Researcher: A tyrosine on one of the target's helices sits between a hydrophobic patch and a charged loop. That is our site on the DUF2285 domain-containing protein from Acetobacteraceae, and the design is a 78-residue minibinder.

Target sequence: MAPGRSEPFRDAEQAWFWTMSALAARREGARFTANQGKVGRPCEPDDVVKCLDQLYRRRRIDLVHARILRIWGERQMAPNPAHARERCDARLWREALGRLEWLLRAKGVVVS

Starting binder: NRYLRELRALAKIFERRDRANRRAARARAEGDEEEAEELEEEIEELDEEIARKLKKLGFRNMWEFFDEFSRAERAAAQ

The predicted pose of the binder on its target:
């Protein structure tokens, strides 16, 4: 039962930050967290994760992409390409999100 | 710790898969289709083993595993 008037994400970066936040809240479980965020999204956090699993199995992303998505997703911030220490991370971040965004647009999760 | 050893074993399978994928890409770039096909078969076998171990350890997907493994590694380093 999915509402037909859900608000798609603006881009894959917004979708990923939302996903990481939702998964973190679920990990804390019923002990500490009630419902967070009442904006209706056209998917569940697991749907975004399934897209990443698909990309990995099809070799569109690899372990280094997964690590970068996890690290910066936990920080809820994108790596800054203007910082020398973060330049490589920023490239990998953009590669991974670009590939994810293509798939999420096809599924209506991210605006076309 | 037996649990941590199992997590580390799964992480090594992911690493083997990644290495096989890079080698397969190199083999194709060099025109060695036989080696590339052998490596792709290894990747499929590794993907099946990854799926079995994720299920056995109770993870819904690789992301739950990576999150738990990272936490377990940090705890062990204390």
């Amino acid at each position: 039962m999915a509402p037909g008037r859900s608000e798609p994400f603006r881009d894959a970066e917004q979708a990923w930050f939302w996903t990481m936040s939702a998964l973190a809240a679920r990990r804390e479980g019923a002990r500490f967290t009630a419902n967070q965020g009442k904006v209706g999204r056209p998917c569940e956090p697991d749907d975004v994760v399934k897209c990443l699993d698909q990309l990995y199995r099809r070799r569109r992303i690899d372990l280094v992409h997964a690590r970068i998505l996890r690290i910066w997703g936990e920080r809820q911030m994108a790596p800054n390409p203007a910082h020398a220490r973060e330049r490589c991370d920023a490239r990998l971040w953009r590669e991974a999100l670009g590939r994810l965004e293509w798939l999420l647009r096809a599924k209506g999760v991210v605006v076309s | 710790n037996r649990y941590l050893r199992e997590l580390r074993a799964l992480a090594k399978i992911f690493e083997r898969r990644d290495r096989a994928n890079r080698r397969a890409a190199r083999a194709r770039a060099e025109g060695d289709e036989e080696e590339a096909e052998e490596l792709e078969e290894e990747i499929e076998e590794l993907d099946e083993e990854i799926a079995r171990k994720l299920k056995k350890l109770g993870f819904r997907n690789m992301w739950e595993f990576f999150d738990e493994f990272s936490r377990a590694e940090r705890a062990a380093a204390q």

How do they meet?

Modeller: Every structure and every effect on binding discussed here is computed, not measured. The tyrosine is target Y56, contacted by F14 and R17 of the binder's first helix and M62 of its third. The second helix reaches R59 in the target's loop.

Researcher: Binder W63, on the third helix, rests against target W16, V49, L52, A66, L69 and R70. Does W63D give better affinity than the starting design has?

Modeller: No, far poorer predicted affinity. No reliable bound arrangement emerges, probably because aspartate brings a charge to a largely hydrophobic patch. The starting design remains the incumbent, our best so far.

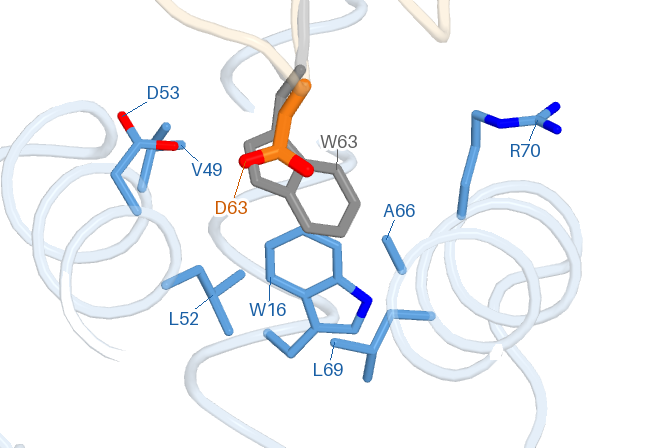
W63D laid onto the earlier pose, with the old side chain gray, the new one orange, and target residues including W16, V49 and L52 blue. Each close-up shows one of several predicted models, with close polar atoms joined by dashes; the text follows the consensus of the predictions, so the two can differ.

Researcher: What does W63M, at that same patch, do to affinity?

Modeller: It leaves predicted affinity about where it is, so tryptophan stays. Methionine still reaches target W16, V49, L52 and R70, which suggests that a nonpolar side chain can serve here without an aromatic ring.

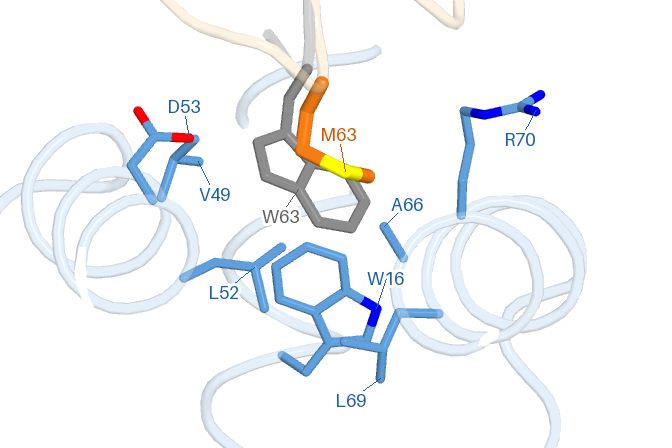
W63M with target residues including W16, V49, L52 and R70.

Researcher: Binder S70, on the third helix, only grazes target R70. Briefly, S70G and binding?

Modeller: It improves predicted binding and enters the incumbent. Glycine also just grazes R70, but elsewhere binder N21 gains a hydrogen bond to target R59, the binder's M62 backbone gains one to target D53, and binder F66 meets target A66. Binder R28 also no longer sits near the like charge of target R59. Removing the side chain may let the helices settle more favorably.

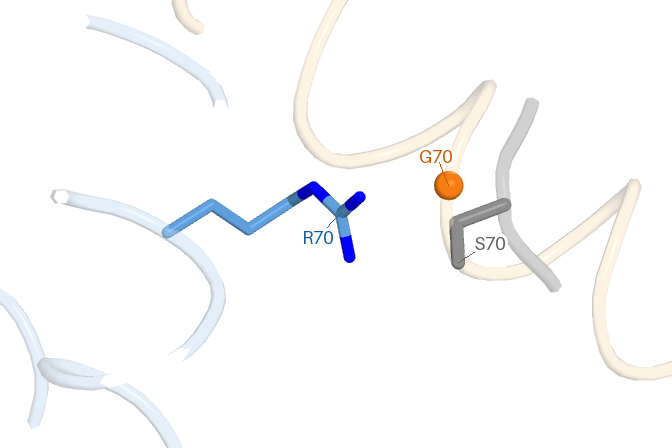
S70G beside target R70.

Researcher: With that glycine in place, binder W63 still covers the patch around target V49 and L52. Does W63V reduce affinity?

Modeller: No, predicted affinity seems to increase, and the incumbent becomes S70G/W63V. Valine keeps target V49 and L52, adds D53 and gives up tryptophan's other contacts, while binder F66 leaves target A66 and R67. A compact nonpolar side chain may simply fit better, despite covering less surface.

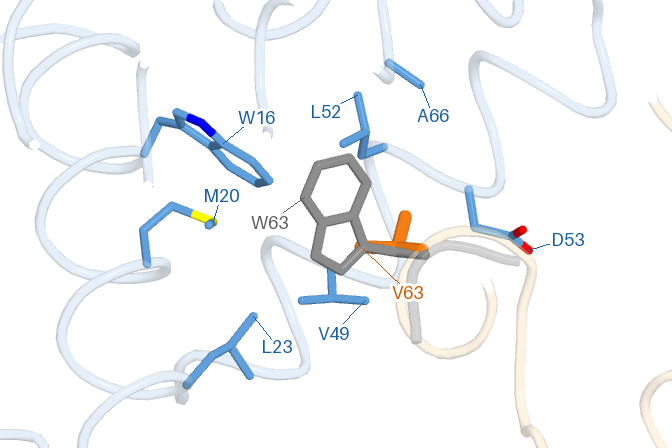
W63V with target residues including V49, L52 and D53.

Researcher: Binder F14, on the first helix, lies against target Y56 and L63. Would skipping F14M mean missing a better binder?

Modeller: No, predicted binding declines sharply. Methionine touches the same residues, and binder F66 even regains target A66 and R67, so the contacts don't explain the loss. Perhaps a rigid, flat ring fills this space better than a flexible chain.

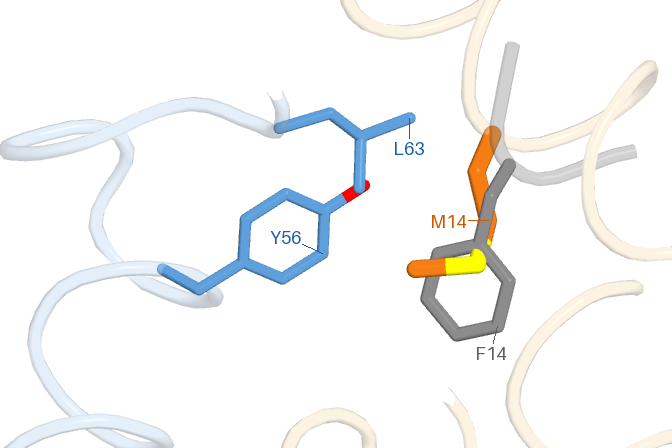
F14M beside target Y56 and L63.

Researcher: Binder F66, on the third helix, also leans on target L63. Does F66V give better affinity than the incumbent has?

Modeller: No, computed affinity is about equal, so phenylalanine stays. Valine contacts target A66, R67 and R70 instead. Binder R17 gains a salt bridge to target D62, binder R17 and D18 change hydrogen-bond partners, and binder N21 loses its bond to target R59. These gains and losses may cancel.

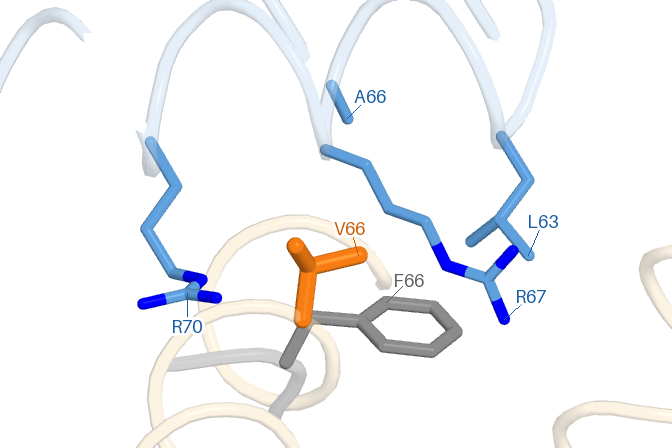
F66V with target L63, A66, R67 and R70.

Researcher: On the second helix, binder I43 sits against target R59. What does I43V do to affinity?

Modeller: It reduces predicted affinity. Valine still touches R59, but that arginine loses its hydrogen bond with binder N21 and its salt bridge with binder E40. Binder M62 also stops packing against target D53. Isoleucine's extra carbon may help hold the arginine where its polar partners can reach it.

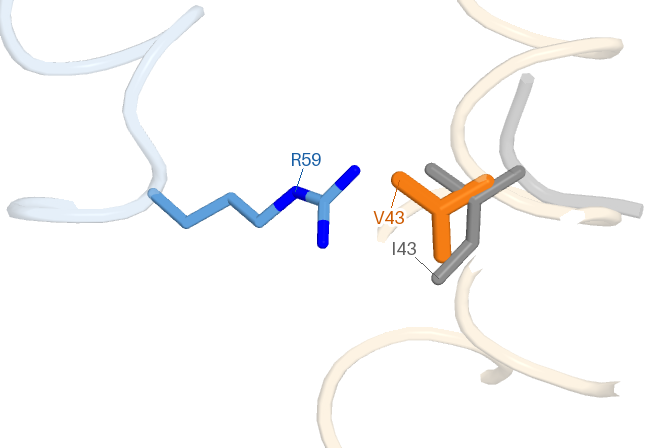
I43V beside target R59.

Researcher: Binder R74, on the third helix, forms a salt bridge with target E74 but lies near the positive target R70. How does R74E affect binding?

Modeller: It has no appreciable predicted effect and isn't carried forward. The new glutamate makes no lasting target contact. An attraction and a repulsion disappear together, which could explain the even result.

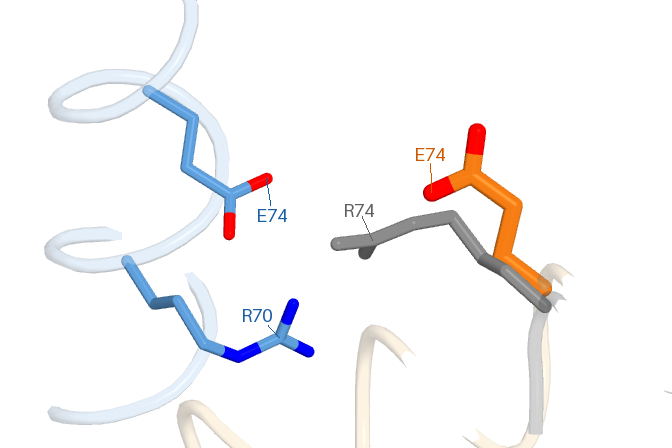
R74E with target R70 and E74.

Researcher: Binder D18, on the first helix, hydrogen-bonds to target Y56 and the backbone of target L63. It also presses against that leucine, close to the negative target D62. Does D18A reduce affinity?

Modeller: Yes, predicted affinity seems to fall a long way. The variant cannot be placed on the target with confidence. Alanine's side chain can make neither hydrogen bond, and those bonds probably outweigh any repulsion from D62.

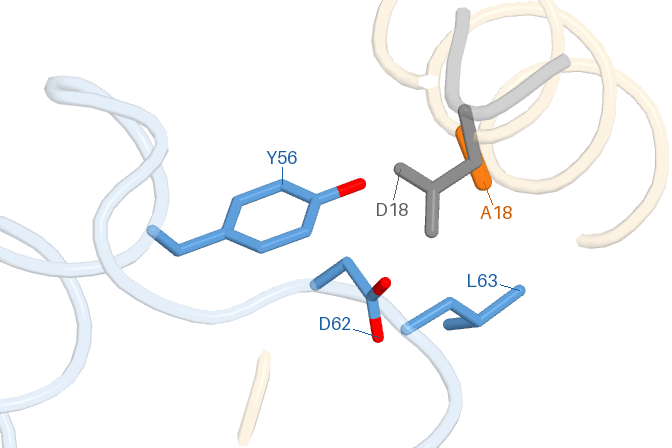
D18A with target Y56, D62 and L63.

Researcher: Binder E44, on the second helix, has no persistent contact with the target. Would passing over E44K cost us a better binder?

Modeller: No, it is predicted to bind about the same, and the incumbent stands. Lysine finds no partner either, so this position is probably too far from the target for its charge to matter.

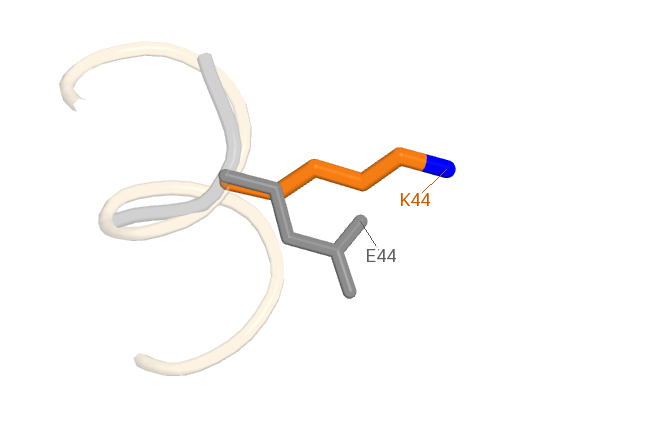
E44K, with no target residue near enough to draw.

Researcher: Binder E15, on the first helix, touches target L63. Does E15K give better affinity than the incumbent has?

Modeller: No, much poorer modelled affinity. The binder adopts a different pose, in which lysine has no stable target contact. A positive charge here may be unwelcome beside this arginine-rich site, though the contacts don't identify a specific repulsion.

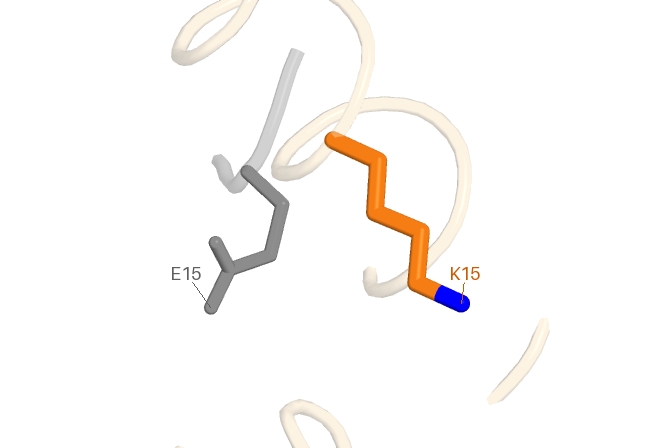
E15K, with the old binder laid onto the new pose and no target residue near enough to draw.

Researcher: Binder E48, on the second helix, has no regular partner on the target. What does E48R do to affinity?

Modeller: It leaves computed affinity essentially alone, so glutamate stays. Arginine doesn't engage the target either, as would be expected of a position facing solvent.

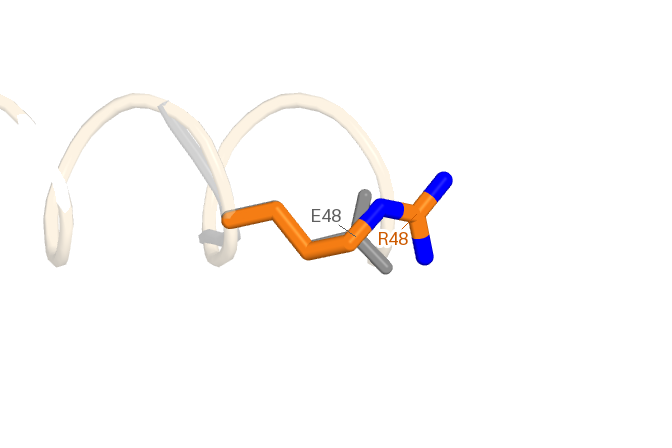
E48R, with no target residue close enough to show.

Researcher: Take binder R74 again, paired with target E74 and close to target R70. Briefly, R74K and binding?

Modeller: No real effect is predicted, and arginine stays. Lysine keeps the charge but holds no consistent target contact. Together with the glutamate trial, this suggests that the position contributes little overall.

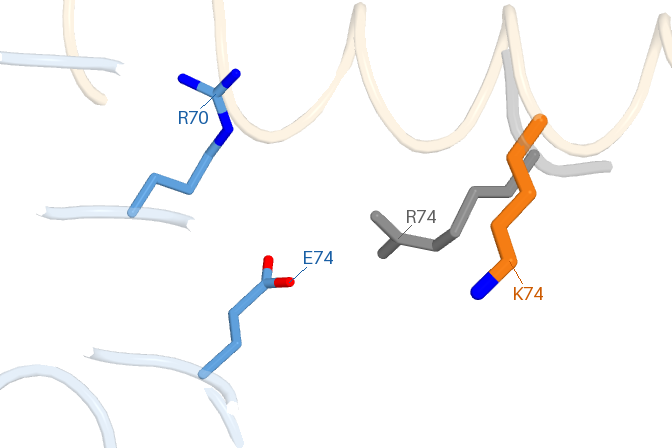
R74K with target R70 and E74.

Researcher: The incumbent's V63 nestles against target V49, L52 and D53. Does V63L reduce affinity?

Modeller: Yes, modelled affinity seems to decrease. Leucine keeps target V49 and reaches R70, but loses L52 and D53. Binder N61 shifts from target D53 to V49, and the binder's M62 backbone loses its hydrogen bond to D53. Tryptophan and methionine also reach toward R70, so longer side chains may sit less snugly beside D53 than valine does.

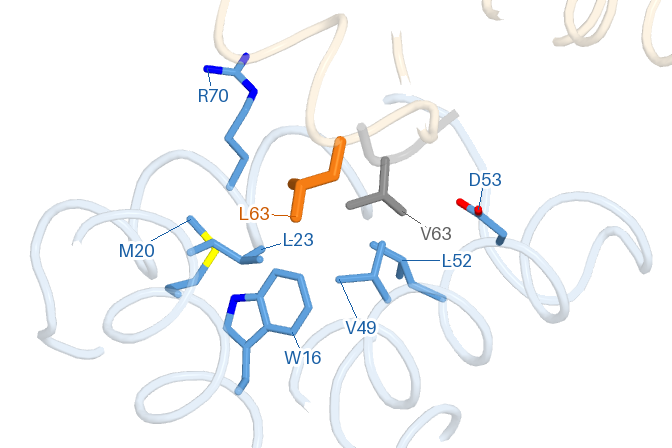
V63L with target residues including V49, L52, D53 and R70.

Researcher: Back at binder E15, which rests on target L63, would omitting E15I mean missing a better binder?

Modeller: No, expected binding is about the same, so the replacement isn't kept. Isoleucine only brushes L63, and binder R74 loses its salt bridge to target E74. The negative charge at position 15 thus appears dispensable, and the trouble with lysine more likely comes from adding a positive one.

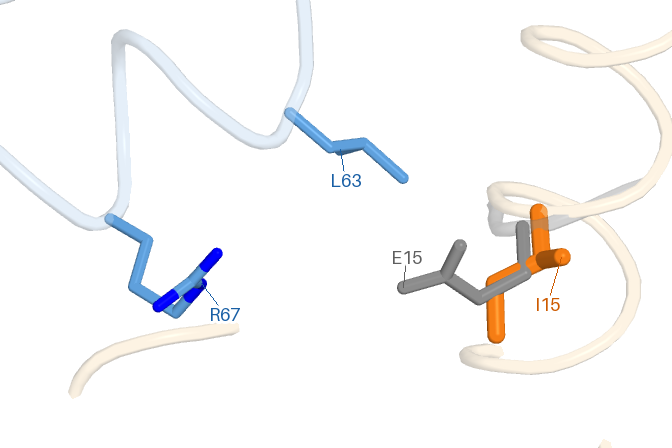
E15I with target L63 and R67.

Researcher: Binder I43 makes a nonpolar contact with target R59. Does I43D give better affinity than the incumbent has?

Modeller: No, far poorer predicted affinity. The aspartate does form a salt bridge with R59, as does binder D47, and binder R17 now lies against that arginine. But R59 loses its bonds to binder N21 and E40, and R17 loses its hydrogen bond to the target's R57 backbone. As with valine, the replacement seems to disturb a network that isoleucine supports, and new salt bridges don't compensate.

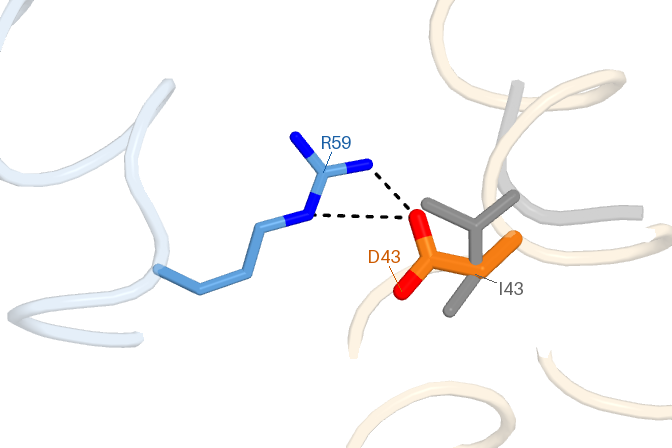
I43D beside target R59.

Researcher: Binder M62, on the third helix, packs against target D53 and Y56, and its backbone hydrogen-bonds to D53. What does M62Q do to affinity?

Modeller: It greatly reduces predicted affinity, leaving no trustworthy pose. Glutamine is similar in size but ends in a polar amide, which is probably costly to bury beside the tyrosine ring.

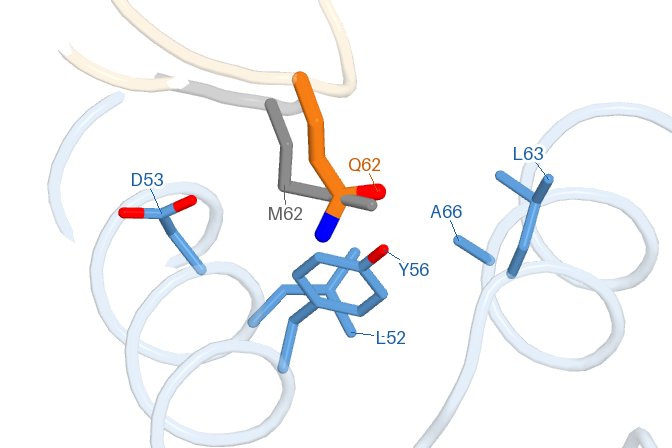
M62Q with target L52, D53, Y56, L63 and A66.

Researcher: Which design comes out best overall?

Modeller: The one carrying S70G/W63V. It is predicted to bind far better than the starting design, and its interface is modelled with confidence.

Final binder: NRYLRELRALAKIFERRDRANRRAARARAEGDEEEAEELEEEIEELDEEIARKLKKLGFRNMVEFFDEFGRAERAAAQ

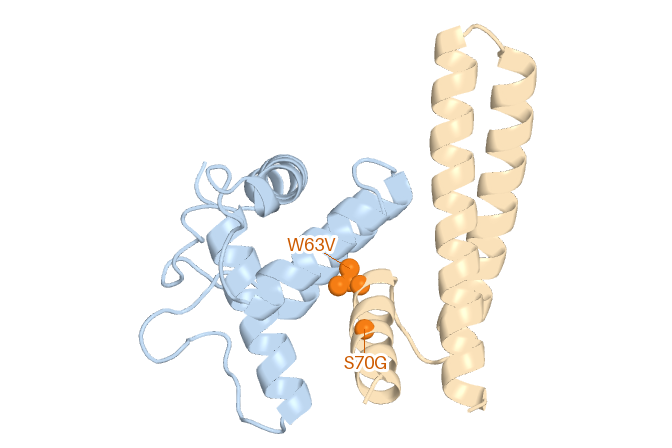
The final complex, with the target pale blue, the binder pale orange and the S70G/W63V replacements as orange spheres.

Researcher: So what does this target want from a binder?

Modeller: Around target Y56 and L63, the predictions favor an aromatic ring at binder position 14, a hydrogen-bonding aspartate at 18 and a nonpolar methionine at 62. Target R59 is best served by isoleucine at binder position 43, alongside N21 and E40, although those two are not themselves varied. On the third helix, the predictions favor a compact valine at 63, facing target V49, L52 and D53, and glycine at 70.

They argue against aspartate at binder positions 43 or 63, glutamine at 62, lysine at 15, and removing the ring at 14 or the carboxylate at 18. Even one carbon less at 43 or one more at 63 weakens predicted binding. Binder positions 44, 48, 66 and 74 tolerate the replacements tried, without gaining from them. Although the site is rich in charges, the predictions favor well-fitted nonpolar side chains and intact hydrogen bonds over extra salt bridges.